How does a binder grip a surface that mixes charged loops with strands bearing nonpolar side chains and exposed backbone? Buried polar groups need partners, while nonpolar patches need a close fit. Immunity protein Imm1 from Pedobacter poses this problem for a nanobody. All structures and binding effects here are computed rather than measured, and may be mistaken.

Target: MKLYFDHWNKNRDEGSEIEINSTNVNDIPSYLKRLNQKEFTQISINEKNSSLMIGGGNKSYVCTFIVGDNEQYFNLVNVKNNSNDDVEVVTGGQGGIFEQRIVVELPLALEAMQYYILNGEKKPELVWDED

Starting nanobody: EVQLVESGGGLVQAGGFLRLSCELRGSTSSTKRVAWFRQAPGKEREFVAGMGLAIYYAEFVKGRFTISRDNAKSTVYLQMSSLKPEDTAIYFCARREFFFGGWDEDKVDYWGRGTQVTVSS

Backbone model:
């Protein structure tokens, strides 16, 4: 299981990839917490058959579970916000247009991330919507 | 083993319209993880618009260009309006096999050959 984290310098991503193991697993949340929609805008946690991508930062995160040779996307739903109105969230160093209903706050993004690190799956107690 | 075939470029007057097409050929019909870049003479190739987790636009586009797709035709479009002489460039279609970050030209896996757009004043 590997963590990719971005680091934007102008139009280039100088990010890195690290192995997640018993010596660093407790440090992985810090990579999510430092996202700021500027130079640090996205992480991905990658397995053989799936990935969890989390982009944004500050108060706005988009969490996407990816399977099926990167062809099936499941977005974490913010059950407290049912708006289909668009909002801009910087993910992958670029302004992405997302529906507000899939924009979550840090606690929920952490919950999804921690479950994926442990199980390699979507957390079943959370609501996910196929894109 | 994916081929990207751009079309729709040409000469147009300032304020005009063009629609660029990128047809994906080969082992995939998926229009996911496809973007448009452009390169003007003497300048670096720059991101224009892309598809990934969402639709993304470069700041200079600012509502003038729209990216869209037709999965049945394995085609991605760039609808260009309010064209300016500064938009004169070769426009390239790009695809990534893995999309775990934003559009950086160094992380593109497949490039098309490009289509010339020339905007006269």
């Amino acid at each position: 299981m590997k963590l990719y984290f971005d680091h934007w310098n102008k139009n280039r991503d100088e990010g890195s990839e690290i192995e997640i193991n018993s010596t660093n697993v407790n440090d992985i949340p810090s990579y999510l917490k430092r996202l700021n929609q500027k130079e640090f805008t996205q992480i991905s946690i990658n397995e053989k058959n799936s990935s969890l991508m989390i982009g944004g930062g500050n108060k706005s995160y988009v969490c996407t579970f990816i399977v099926g040779d990167n062809e099936q996307y499941f977005n974490l739903v913010n059950v407290k916000n049912n708006s289909n109105d668009d909002v801009e969230v910087v993910t992958g160093g670029q302004g992405g247009i997302f529906e507000q209903r899939i924009v979550v706050e840090l606690p929920l993004a952490l919950e999804a991330m921690q479950y994926y690190i442990l199980n390699g799956e979507k957390k079943p107690e959370l609501v996910w919507d196929e894109d | 083993e994916v081929q990207l075939v751009e079309s729709g470029g040409g000469l147009v007057q300032a304020g005009g319209f063009l629609r660029l097409s990128c047809e994906l050929r080969g082992s995939t019909s998926s229009t996911k993880r496809v973007a448009w870049f452009r390169q003007a003479p003497g300048k670096e190739r720059e991101f224009v618009a892309g598809m990934g987790l969402a639709i993304y636009y470069a700041e200079f586009v600012k509502g003038r260009f729209t990216i869209s797709r037709d999965n049945a035709k394995s085609t991605v479009y760039l609808q260009m309006s309010s064209l300016k002489p500064e938009d004169t460039a070769i426009y390239f279609c790009a695809r990534r096999e893995f999309f775990f970050g934003g559009w950086d030209e160094d992380k593109v896996d497949y490039w098309g050959r490009g289509t010339q757009v020339t905007v006269s004043s």

Numbering runs sequentially along each chain, without an antibody scheme. Residues belong to the binder unless marked as the target's. Each variant is compared with the baseline, the best design so far, and its replacements are kept only where stated.

## Variant 1: E97T+K107N

In CDR3, E97's backbone hydrogen-bonds to target N70, while K107 grazes target Y4 and D13. How would E97T+K107N change the interaction?

Result: It is predicted to weaken it greatly. T97 only brushes target N70, N107 has no stable partner, and D104 loses its hold on target R12 and D13. CDR3 probably shifts, though neither replacement can be blamed alone.

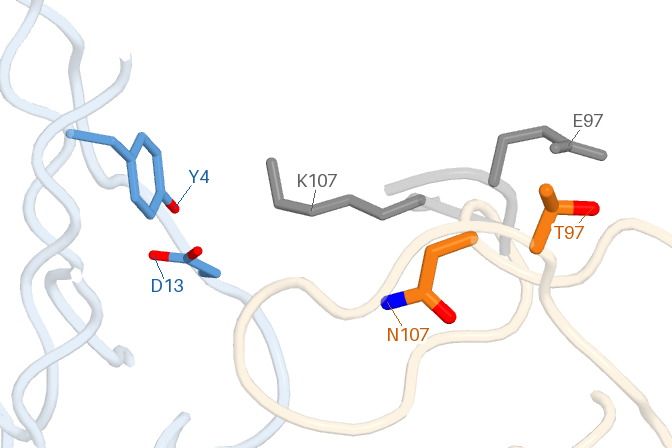
E97T+K107N near target Y4 and D13, with old side chains gray, new ones orange and target residues blue. Only one of the repeated predictions is pictured each time, with dashes for its possible hydrogen bonds; a bond that most other predictions lack is treated as absent in the text.

## Variant 2: A54K+I55N

In CDR2, A54 rests against target G96 and F98, and I55 pairs backbone to backbone with target I97. Is binding lost with A54K+I55N?

Result: Yes, predicted binding declines sharply. K54 still meets target F98, but the backbone pairing disappears, as do links to target N70 and E71. These polar side chains may unseat CDR2 from the target strand.

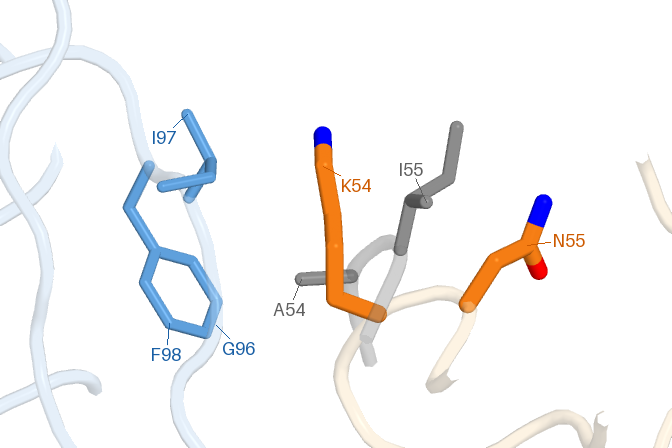
A54K+I55N beside target G96, I97 and F98.

## Variant 3: K32Y+E97T

K32 in CDR1 lies against target E71 and Y73, and E97 bonds to target N70. Good or bad for binding: K32Y+E97T?

Result: Bad, by prediction. Y32 preserves the packing, but T97 leaves target N70 and D104 loses its salt bridge to target R12. The resemblance to variant 1 casts suspicion on E97T without isolating it.

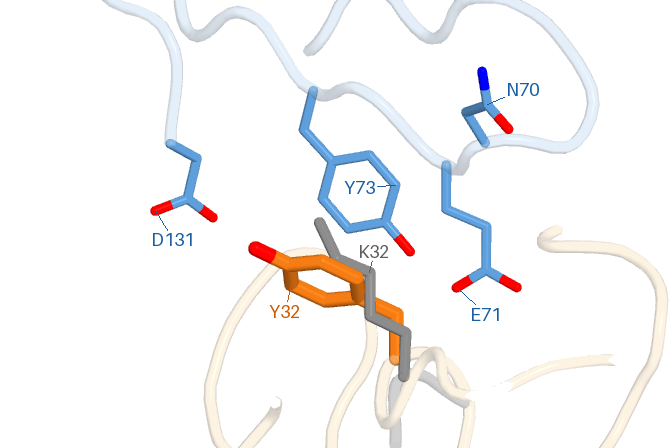
K32Y among target N70, E71, Y73 and D131.

## Variant 4: E97D

E97's bond to target N70 comes from its backbone, and aspartate retains its charge. Is E97D a gain, a loss or a wash?

Result: A predicted loss. That hydrogen bond goes, along with R95's salt bridge to target E71. Charge alone seems insufficient, and glutamate's length may help position the loop.

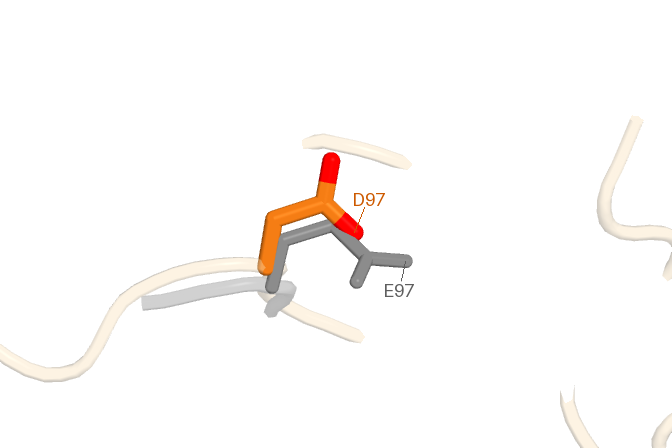
E97D, with no target residue near enough to draw.

## Variant 5: F99L

F99 in CDR3 only skims target M53. If F99L were made, would binding suffer?

Result: Yes, binding is expected to suffer. L99 gains packing and a backbone hydrogen bond with target Y73. However, E97 loses its bond to target N70, and D104 and E105 their salt bridges to target R12. The local gain apparently displaces the rest of the loop.

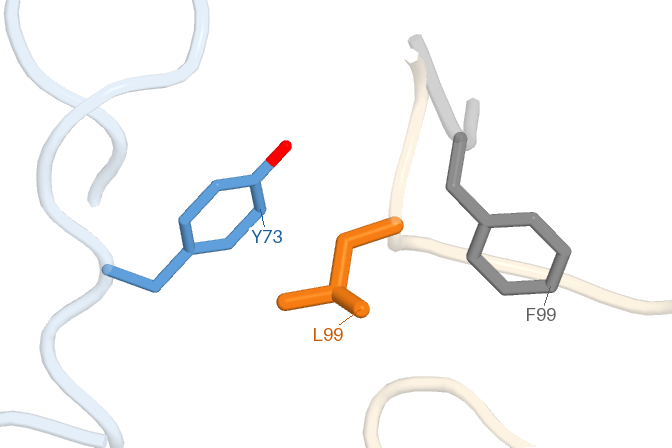
F99L near target Y73, with the old binder overlaid on the new pose.

## Variant 6: S30H

S30 in CDR1 hydrogen-bonds to target E71. How would S30H change the interaction?

Result: It would weaken the modelled interaction. H30 merely leans on target E71. K32 gains a salt bridge to target D131, but R95 and E105 lose theirs to target E71 and R12, respectively. A small hydroxyl probably fits beside this carboxylate better than a ring does.

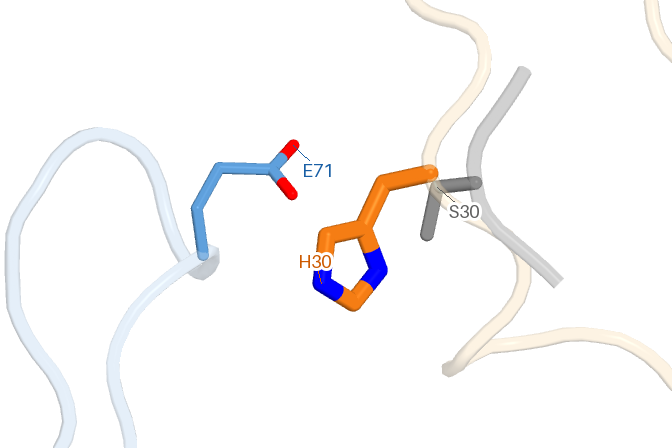
S30H beside target E71.

## Variant 7: G101S

G101 in CDR3 makes only faint contact with target Q42 and G92. Is binding lost with G101S?

Result: No, predicted binding is gained, and this variant becomes the baseline. S101 hydrogen-bonds to target D13, K107 bonds to target Y4, and D106 and L53 settle against target R12 and F98, respectively. Serine adds a hydroxyl and restricts the backbone, which may steady the loop.

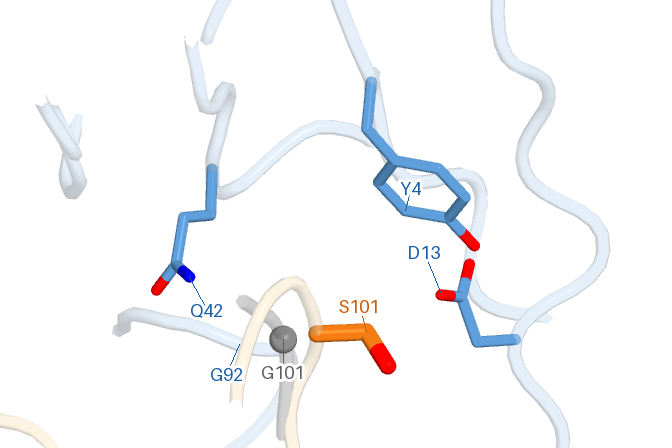
G101S with target Y4, D13, Q42 and G92.

## Variant 8: G52L+Y57I+K107D

In CDR2, G52 grazes target Y73 and Y57 grazes target G95. K107 now bonds to target Y4 and D13. Good or bad for binding: G52L+Y57I+K107D?

Result: Good, as computed, and all three replacements enter the baseline. L52 and I57 remain marginal contacts and D107 disengages, but F99 now nestles against target M53, I66 and Y73. That nonpolar packing may outweigh the lost bonds, though no single replacement can be credited.

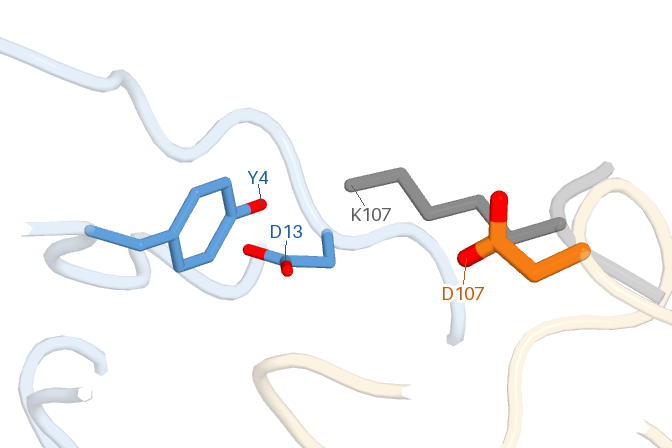
K107D near target Y4 and D13.

## Variant 9: K32R+D107K

K32 lies against target E71 and Y73, while D107 has no lasting partner. Gain, loss or wash for K32R+D107K?

Result: A predicted gain, and both replacements join the baseline. R32 keeps the packing, hydrogen-bonds to the backbones of target E71 and D131, and forms a salt bridge with the latter. K107 recovers target Y4 and D13. Both cations meet acidic partners, so either could contribute.

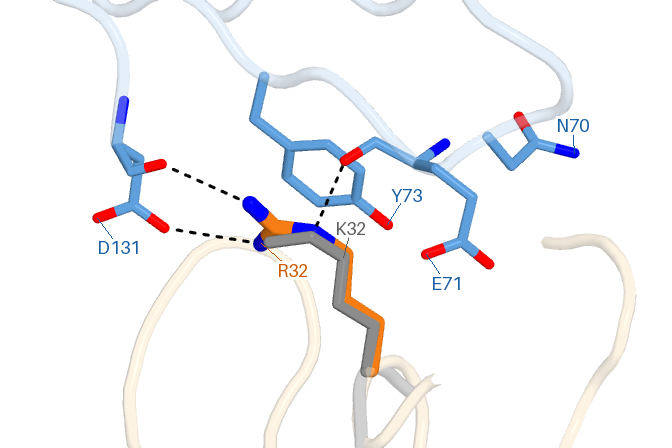
K32R among target N70, E71, Y73 and D131.

## Variant 10: Y56G

Y56 in CDR2 hydrogen-bonds to target T91 and covers target Q94, G95 and G96. If Y56G were made, would binding suffer?

Result: Yes, predicted binding suffers. G56 retains only a glancing contact with target G95. The target's glycines leave its backbone accessible, and a flat ring probably makes good use of that surface.

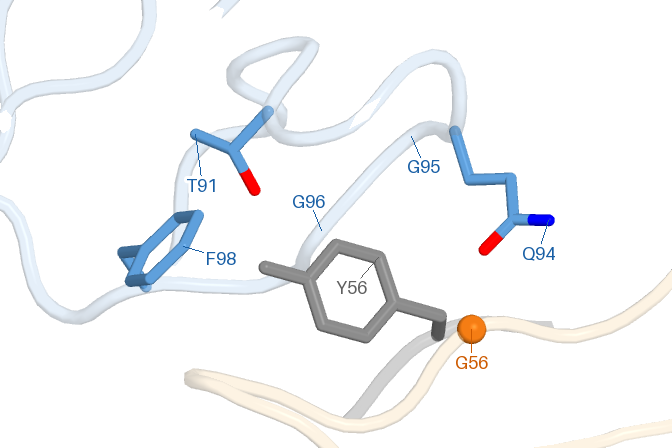
Y56G with target T91, Q94, G95, G96 and F98.

## Variant 11: R32D+I57S

R32 engages target E71, Y73 and D131, while I57 brushes target G95 and I97. How would R32D+I57S change the interaction?

Result: It is expected to weaken it severely. D32 holds only target Y73, and S30 loses its bond to target E71. Repulsion from the two target carboxylates is plausible, although I57S may contribute.

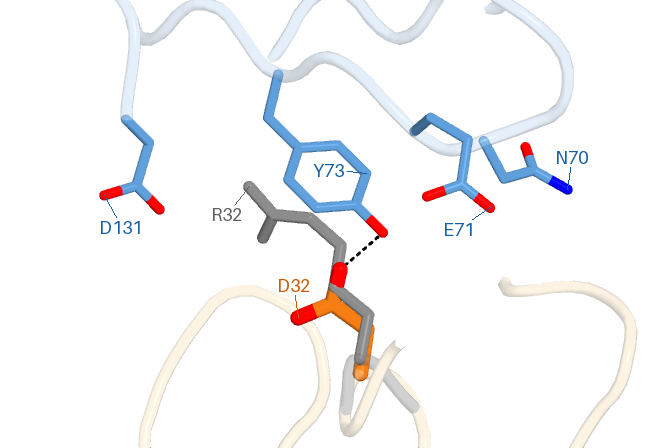
R32D among target N70, E71, Y73 and D131.

## Variant 12: E97R+G102L

E97 bonds to target N70, and G102, also in CDR3, skims target W8, G92 and Q94. Is binding lost with E97R+G102L?

Result: Yes, computed binding falls steeply. Both new residues hardly meet the target, the bond to target N70 goes, and F99 leaves target M53 and I66. Despite new packing by F100, charge reversal or added bulk may distort CDR3.

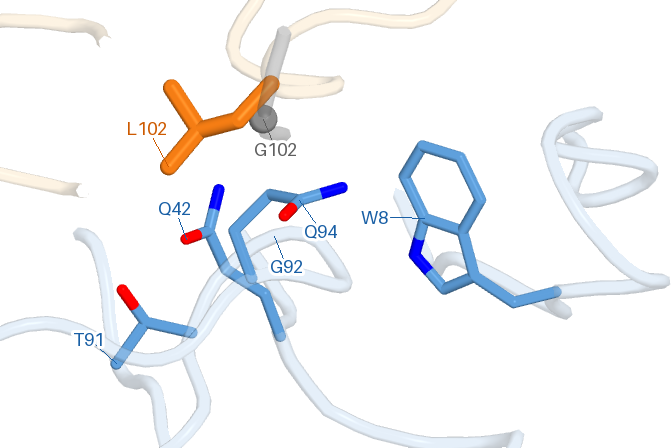
G102L near target W8, Q42, T91, G92 and Q94.

## Variant 13: L53F+D104L+K107M

L53 in CDR2 contacts target M53, T64 and F98. In CDR3, D104 engages target W8, R12 and D13, and K107 holds target Y4 and D13. Good or bad for binding: L53F+D104L+K107M?

Result: Neither, as predicted binding is about the same, so the baseline stays. F53 additionally reaches target I66 and Y73, while L104 keeps only target W8 and M107 disengages. Broader packing may offset the lost salt bridges.

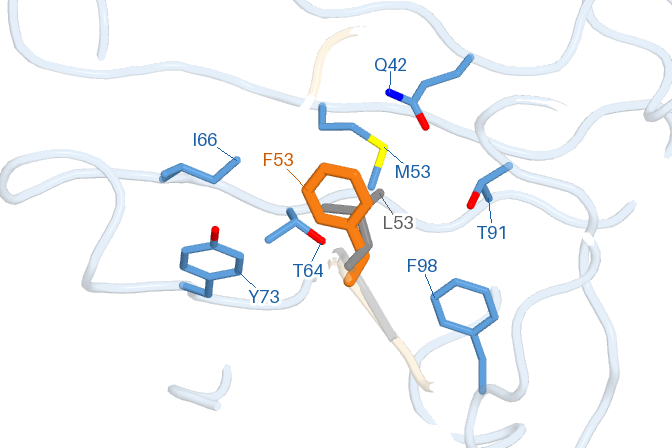
L53F with target M53, T64, I66, Y73 and F98.

## Variant 14: A54V+D106Q

A54 sits against target F98, and D106 in CDR3 forms a salt bridge with target R12. Is A54V+D106Q a gain, a loss or a wash?

Result: A predicted loss. Q106 trades the salt bridge for a hydrogen bond. V54 adds contact with target G96, but L53 loses target F98. Either the missing charge or crowding in CDR2 could be responsible.

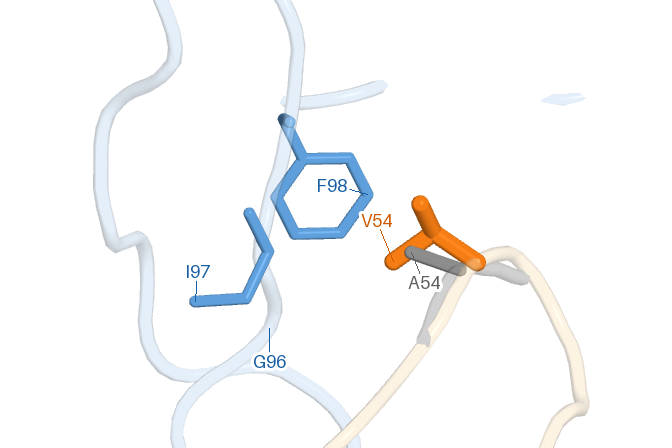
A54V beside target G96, I97 and F98.

## Variant 15: I55K+S101N+K107V

I55 pairs with target I97, S101 now bonds to target D6 and W8, and K107 holds target Y4 and D13. If I55K+S101N+K107V were made, would binding suffer?

Result: Yes, modelled binding suffers greatly. K55 preserves the backbone pairing, but N101 moves to target Y4 and D13, V107 disengages, and D104 loses target W8 and R12. This suggests trouble in CDR3 without singling out a replacement.

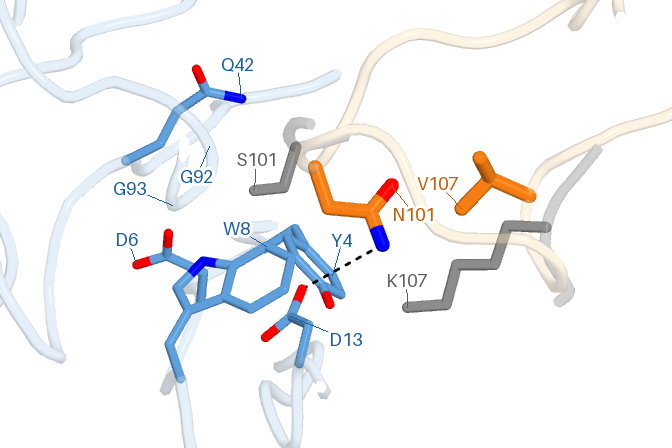
S101N+K107V near target Y4, D6, W8 and D13.

## What the target wants

The best design is variant 9, carrying K32R+G52L+Y57I+G101S relative to the start. It is predicted to bind far better, with a confidently modelled interface.

Final nanobody: EVQLVESGGGLVQAGGFLRLSCELRGSTSSTRRVAWFRQAPGKEREFVAGMLLAIYIAEFVKGRFTISRDNAKSTVYLQMSSLKPEDTAIYFCARREFFFSGWDEDKVDYWGRGTQVTVSS

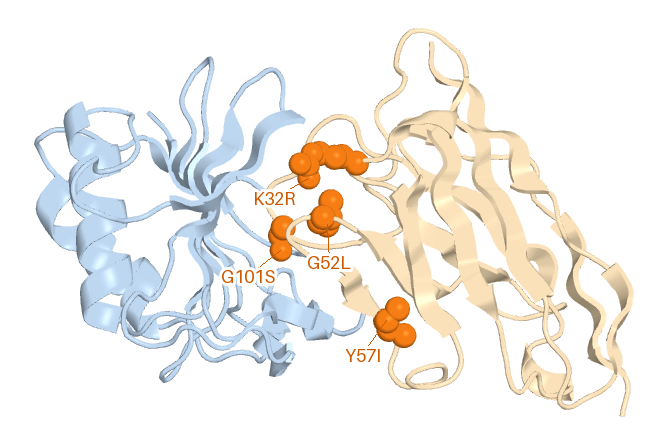
The final complex, with the target pale blue, the binder pale orange and the K32R+G52L+Y57I+G101S side chains as orange spheres.

Around target E71 and D131, the predictions favor a small hydroxyl at binder position 30 and positive charges at 32, 33 and 95. In CDR2, they favor a nonpolar residue at 53, alanine at 54, backbone pairing at 55 and tyrosine at 56. In CDR3, they favor glutamate at 97, phenylalanine at 99 against the nonpolar patch, and serine at 101.

Acidic residues at 104 to 106 complement target R12, and K107 complements target D13, although the salt bridges from 104 and 107 appear exchangeable for packing elsewhere. The predictions argue against shortening E97, swapping S30 for histidine, or removing the rings at 56 and 99. More tentatively, since these replacements came in combinations, they disfavor an acid at 32 and added bulk at 54 or 102.